The binder covered a largely helical surface of a DUF169 domain-containing protein from Methanomicrobia, where aromatic and leucine side chains formed a patch bordered by charged residues. All structures and binding effects described here were computed, and none was measured.

Target sequence: MANYAEMSSKLKTLLGLKGSPVAVRLIKERSEIPAGTPELKEKLRHCEMVQKARGGDVFYATREQHACAGGAGALGIMETPEKIKSGEFYFGLGRFKTLESAKKTMDAVPRTNKQFIASLYAPLEKAGFKPDAIVIIGNPKQLLKIAQSNIYEKGGRNIVSFSGIQSVCADAVAQVYNTGEMNASFGCDGSRKNAKIADDELVVGIPEAKLESLVEALEKISK

Starting 65-residue minibinder: VSELFRGLSPEDRAVRRRFLADIRADLEAGSDPPPSMVAEALEFLRDSRGIHTPAELLAWVNSAE

Co-folded model of the target and the binder:
């Protein structure tokens, strides 16, 4: 198992992060939850759970604690409500010019399309589990260094995908789970407001399989 | 609310009208906590229209007519 405490320390030091990288795992069976992990005792959105873990908390949440149906739906903990999937919700509220443009956007939202019973959160340095994604909230300079690290070995361009709808859940976790590639996002109205993402903060998701090489690259480019 | 319907195709107008009618019905039922669609609507309307509560949302939907 990779040394997440050491990698988290390096990420925080070399980037100057204000809070921990957050390990997120999507849980198929109760046995996957480390013994002694507390169940979240309040109803929160996934993006709020990420901020709670960024501050040091370790916990899991079932569908009973997920307050955001879009977020839990993208993660595979709930079914996405049909009115959200159809584009009718966002179009009905005036967020798109046509129903067609709303539906096109909702069809493109990253979703795991799996059935999970819970989501598990920890600051990376306390992760007693192998994450599906590591979520980092940071400013543009910090994310620039992450982006440079992501192409250090192979070069090329960073490819990211977002719409400004369903960000910390879909863009930073579901997309990463589905592709095994880094993704970045500006957040969404809900996550920025409800999870108190600062005006100068952005979101990136990193697949666990690429975490070690990304940290090594960051060390090399930071000298 | 006439602003919400300006320039829409007949098909899109019907979809938006039906959605707002469904939101009204959920609000008039008065559930506590509100249905998830009402909660999601409040999240997205807060910044754009200053709508923070189920009562404010119902007033906004009613003014649409």

Two binder helices lay across target Phe89, Tyr90, Phe91, Gly92 and Leu93. Each design was made from, and compared with, the current lead, initially this starting sequence.

## Design 1: V15K, L20Y

In the binder's first helix, Val15 rested against target Glu88, Phe91 and Leu99, while Leu20 only grazed target Gly92. There was reason to expect much weaker binding with V15K and L20Y, and both were dropped. The variant could not be placed reliably on the target. Lysine may have been too long or polar for its site, but neither mutation was tested alone.

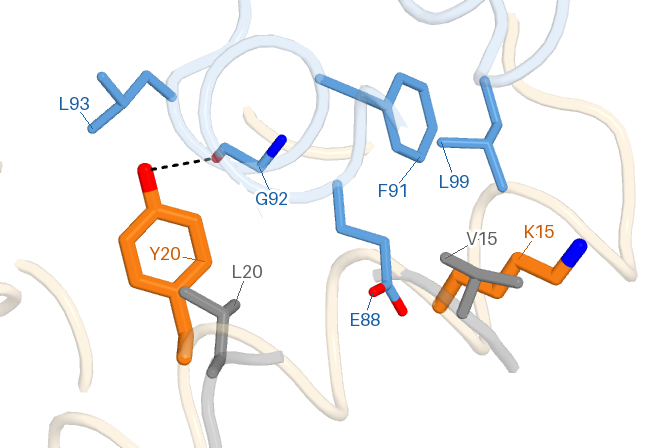
V15K and L20Y near target Glu88, Phe91, Gly92 and Leu99, with old side chains gray, new ones orange and target residues blue. Dashes in these pictures mark polar contacts in a single prediction; the discussion ignores those that don't recur across predictions.

## Design 2: L4Y, F44Y

Binder Leu4, in a loop, had no lasting contact, whereas Phe44, in the second helix, lay against target Phe89, Tyr90, Leu93 and Arg95. The prediction for L4Y with F44Y was that binding went up, and this became the current lead. Tyr4 met target Gly92 and hydrogen-bonded to its backbone. Tyr44 exchanged target Phe89 for Asp189 and hydrogen-bonded to target Tyr90 and, through backbone, Arg95. Either tyrosine could have helped by combining ring packing with a polar contact.

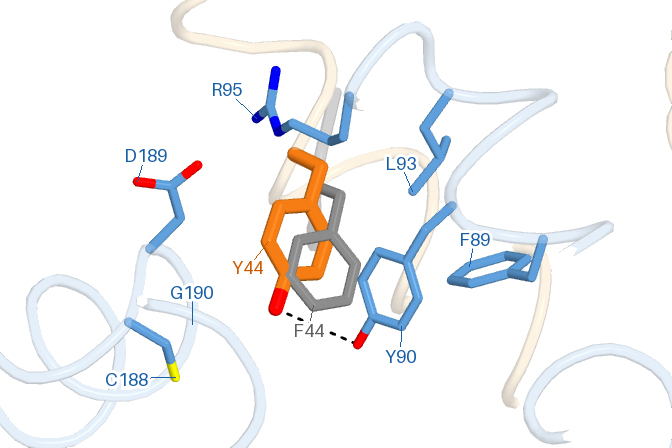
F44Y among target Phe89, Tyr90, Leu93, Arg95 and Asp189.

## Design 3: D12L, V15I, Y44F

Binder Asp12, in the first helix, touched target Phe91 and hydrogen-bonded to the target Leu99 backbone. Val15 touched both residues too, and Tyr44 bonded to target Tyr90. The binder bearing D12L, V15I and Y44F was predicted to engage far less tightly than the current lead. Packing persisted, but the hydrogen bonds at positions 12 and 44 vanished, a plausible cost that could not be assigned to one mutation.

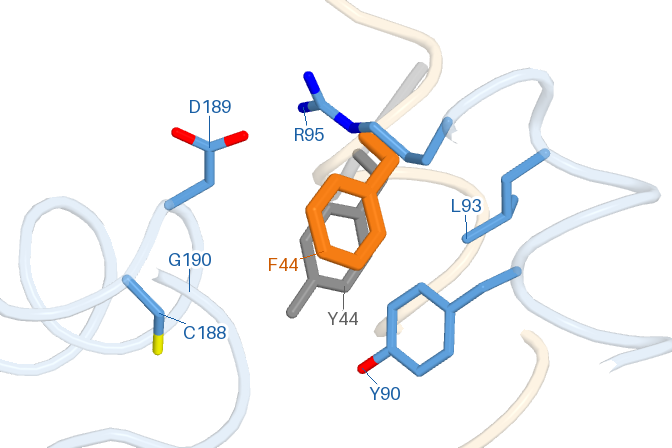
Y44F beside target Tyr90, Leu93, Arg95 and Asp189.

## Design 4: M37V, E40M, Y44F

Along the binder's second helix, Met37 touched target Ile84 and Phe89, Glu40 touched the same phenylalanine, and Tyr44 bonded to target Tyr90. By prediction, M37V, E40M and Y44F together probably made little difference, and they were not kept. Val37 lost target Ile84, Met40 gained it, and Phe44 lost the bond to target Tyr90 while still touching it. Gains and losses may have cancelled.

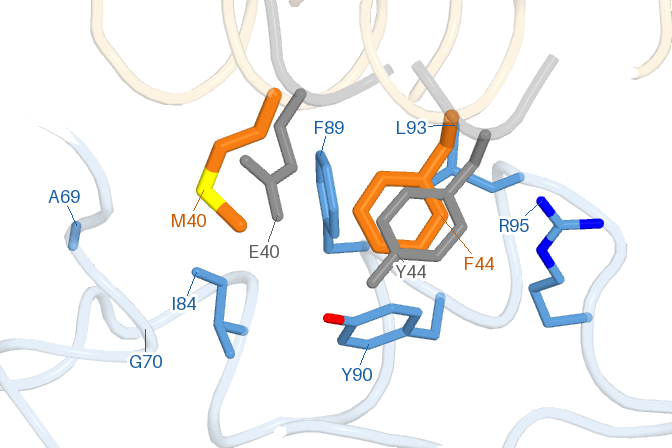
Y44F and E40M near target Ile84, Phe89, Tyr90 and Leu93.

## Design 5: L8Q, R16P, S48V

Binder Leu8 and Arg16 both leaned on target Phe91, and Arg16 hydrogen-bonded to the target backbone at Phe91 and Phe96. Binder Ser48, in a loop, had no regular partner. Much weaker binding was expected from L8Q, R16P and S48V, so the current lead stood. No dependable bound arrangement emerged. Proline, which cannot make arginine's bonds and could distort the first helix, was a likely but unproven cause.

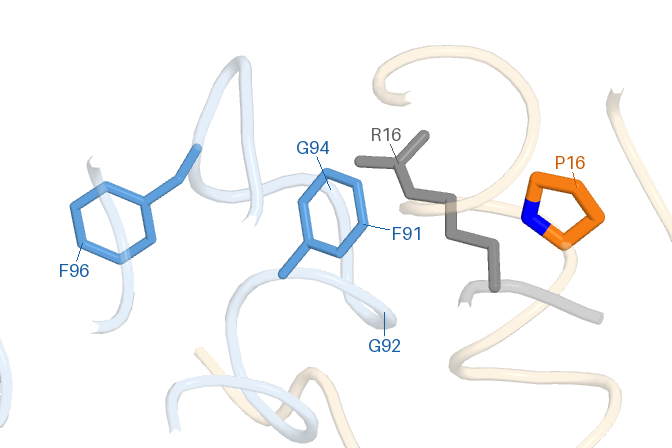
R16P, laid onto the earlier design's pose, near target Phe91, Gly92 and Phe96.

## Design 6: D12R

D12R reversed the charge of the binder aspartate that touched target Phe91 and the Leu99 backbone. The computed call was that binding went down, and Asp12 stayed. Arg12 reached target Phe91 and Thr98 and formed a salt bridge with target Glu100, but the backbone bond disappeared, as did one each from binder Arg16 and Tyr44. A short hydrogen-bond acceptor seemed to suit this site better.

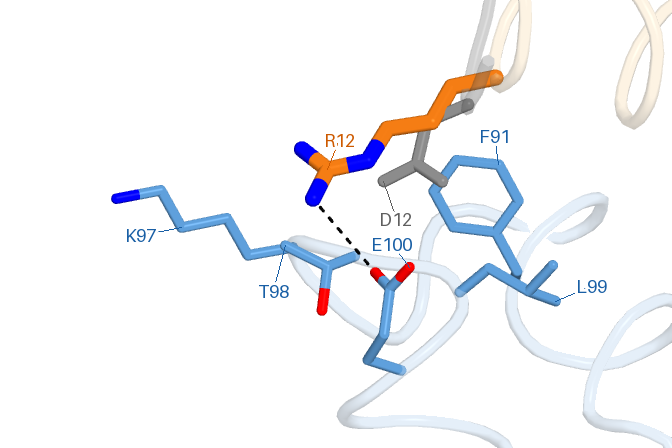
D12R beside target Phe91, Thr98, Leu99 and Glu100.

## Design 7: F19L

Binder Phe19 extended from the first helix onto target Phe89, Gly92 and Leu93. With F19L, the modelled binder engaged far less tightly than the current lead, and the mutation was discarded. Its position on the target was uncertain. Glycine leaves the backbone exposed, and a flat ring may have covered that surface better than branched leucine could.

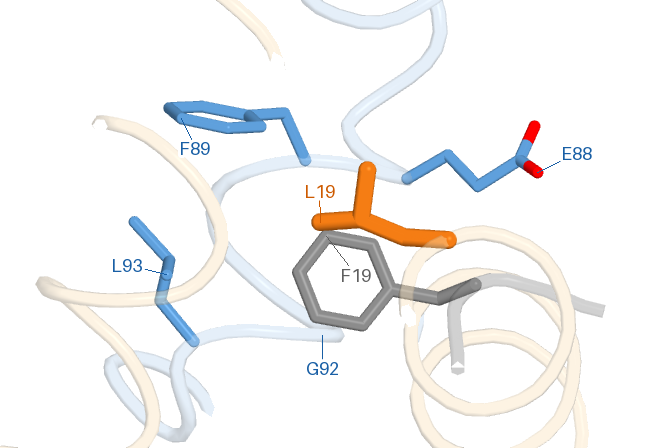
F19L, laid onto the earlier design's pose, near target Phe89, Gly92 and Leu93.

## Design 8: E43D

Binder Glu43, in the second helix, formed a salt bridge with target Arg45 and a hydrogen bond with target Asn194. E43D probably improved binding, according to the prediction, and entered the current lead. Asp43 kept the hydrogen bond, touched target Gly190 and paired with target Lys193 instead. The shorter side chain apparently fitted closer to this target helix.

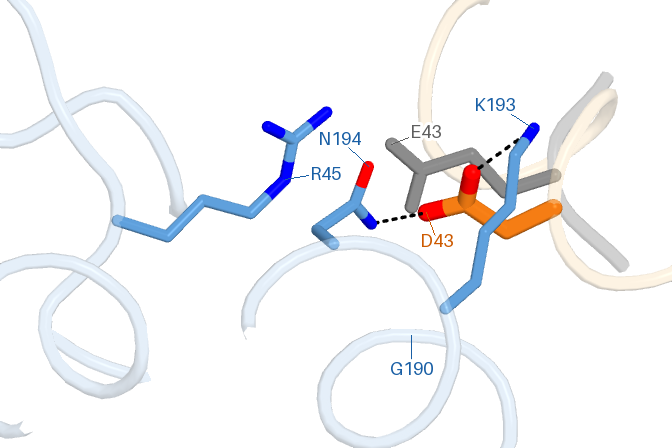
E43D among target Arg45, Gly190, Lys193 and Asn194.

## Design 9: V15A

V15A trimmed the binder side chain facing target Glu88, Phe91 and Leu99. There was reason to expect stronger binding, and the mutation was carried forward. Ala15 kept both hydrophobic partners but left Glu88. Binder Asp12 gained target Thr98, and binder Asp26 replaced Asp22 in a salt bridge with target Lys83. Less bulk may have let the first helix settle more favorably.

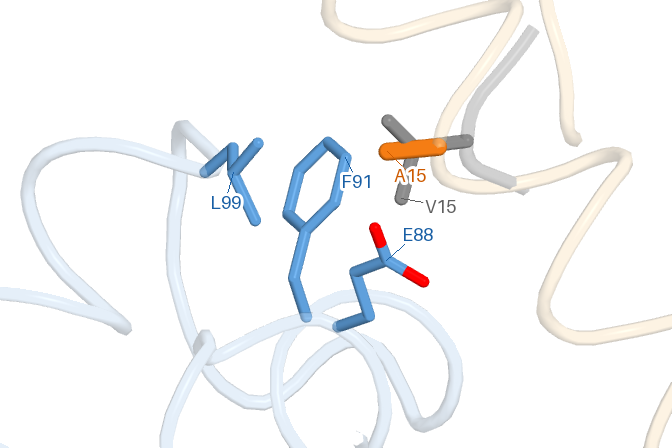
V15A facing target Glu88, Phe91 and Leu99.

## Design 10: V1M, M37D, R46A

Binder Val1 had no stable contact, Met37 lay against target Lys83, Ile84 and Phe89, and binder Arg46 sat beside the like-charged target Lys193. For V1M, M37D and R46A, predicted binding was up, and all three joined the current lead. Asp37 formed a salt bridge with target Lys83, while Met1 and Ala46 had no steady partners. Binder Ser36 gained hydrogen bonds to the target backbone at Ala67 and Ala69. Better charge matching was a likely reason, although the contributions were not separated.

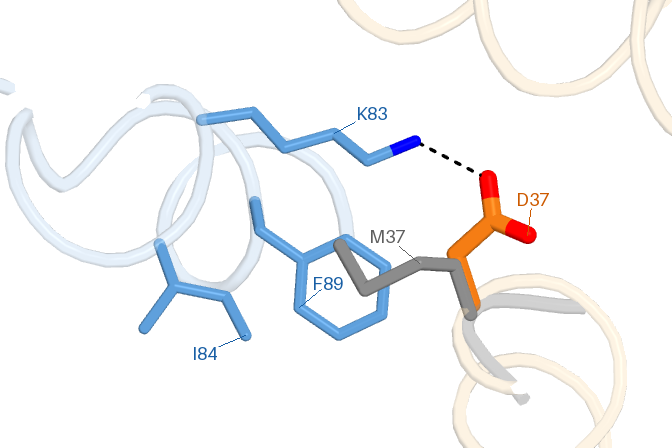
M37D beside target Lys83, Ile84 and Phe89.

## Design 11: Y44Q

Binder Tyr44 lay among target Tyr90, Leu93, Arg95 and Asp189. The binder bearing Y44Q was predicted to hold less tightly than the current lead, so tyrosine remained. Gln44 hydrogen-bonded to target Arg95 but no longer packed against it or Asp189, and binder Ser36 lost its backbone partners. Polar bonding alone seemed a poor substitute for the ring.

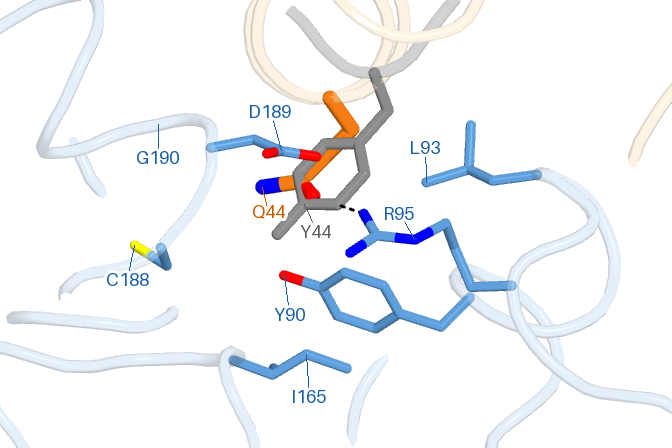
Y44Q among target Tyr90, Leu93, Arg95 and Asp189.

## Design 12: A15L

Binder Ala15 fitted against target Phe91 and Leu99. As modelled, A15L probably impaired binding severely, and it was rejected. Leu15 added contact with target Glu88, but binder Asp12 lost target Thr98 and Leu99, and binder Asp26 lost its salt bridge. Bulk may have pushed the helix away, consistent with the results for valine and the designs containing Lys15 or Ile15.

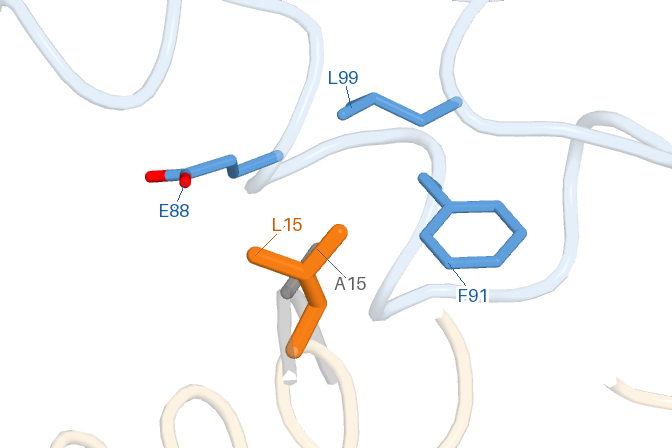
A15L facing target Glu88, Phe91 and Leu99.

## Design 13: R18P

Binder Arg18, within the first helix, formed a salt bridge with target Glu88. R18P was expected to make binding much weaker and was not retained. Pro18 had no consistent contact, and despite new contacts elsewhere, binder Tyr4 and Leu8 lost target Gly92 and Phe91, respectively. These distant changes suggested helix distortion in addition to the missing salt bridge.

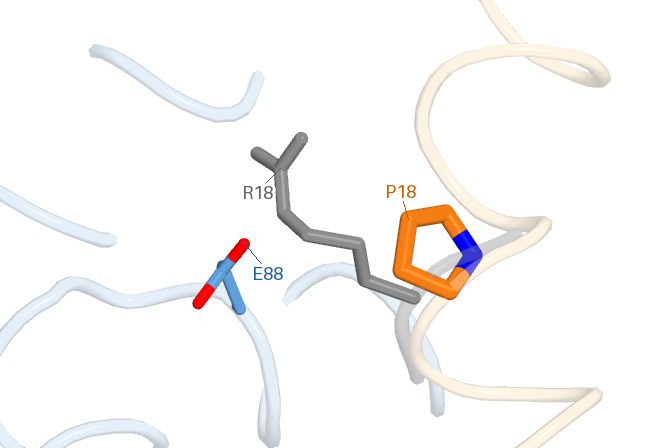
R18P near target Glu88.

## Design 14: D43T

Binder Asp43 touched target Gly190, paired with Lys193 and hydrogen-bonded to Asn194. The computed call for D43T was roughly flat, leaving the current lead unchanged. Thr43 lacked the salt bridge but touched target Asp189 and Lys193 and kept the Asn194 bond. A short polar side chain therefore seemed more important than charge.

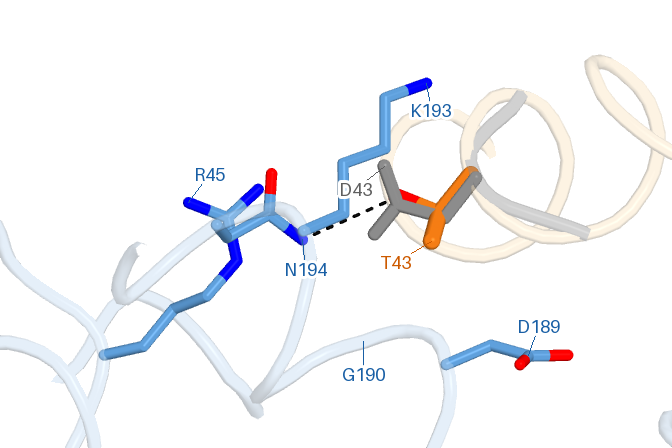
D43T near target Asp189, Gly190, Lys193 and Asn194.

## Design 15: Y44L

Y44L removed the binder ring lying against target Tyr90, Leu93, Arg95 and Asp189. This binder was predicted to engage less tightly than the current lead and was set aside. Leu44 kept a backbone hydrogen bond with target Arg95 but stopped packing against it, and binder Ser36 and Glu40 also lost contacts. Hydrophobicity without an aromatic ring appeared insufficient.

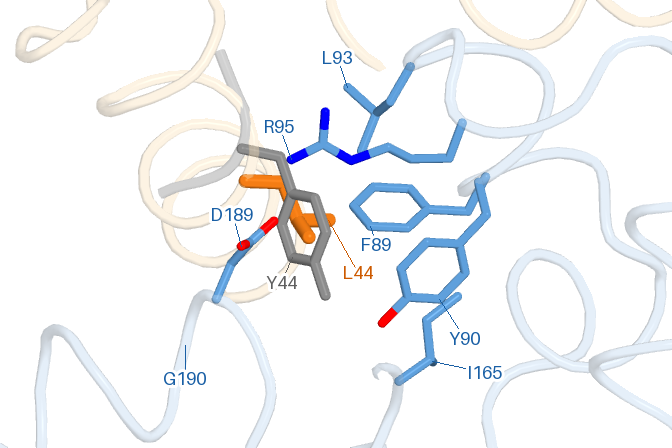
Y44L among target Tyr90, Leu93, Arg95 and Asp189.

## The best design and the target's preferences

Design 10 ranked best, with predicted binding far better than the start and a confidently modelled interface. It carried V1M, L4Y, V15A, M37D, E43D, F44Y and R46A.

Final sequence: MSEYFRGLSPEDRAARRRFLADIRADLEAGSDPPPSDVAEALDYLADSRGIHTPAELLAWVNSAE

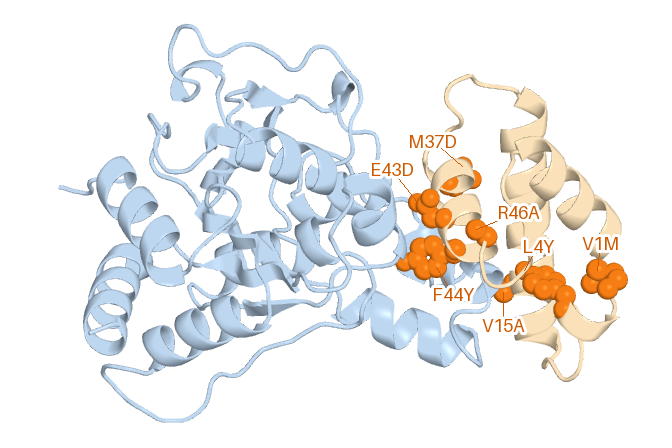
The final complex, with the target pale blue, the binder pale orange and side chains that differ from the start as orange spheres.

The predictions favored aromatic rings at binder positions 19 and 44, both against target Leu93, and a small residue at binder position 15, facing target Phe91 and Leu99. They preferred short polar side chains at the edges: aspartate at 12 for the target Leu99 backbone, and aspartate or threonine at 43 for target Asn194. Binder Tyr4, Asp37 and Ala46 were supported only in combination with other mutations. The predictions argued against bulk at 15, arginine at 12, loss of either ring, and proline in the first helix, where binder Arg16 and Arg18 supplied polar contacts.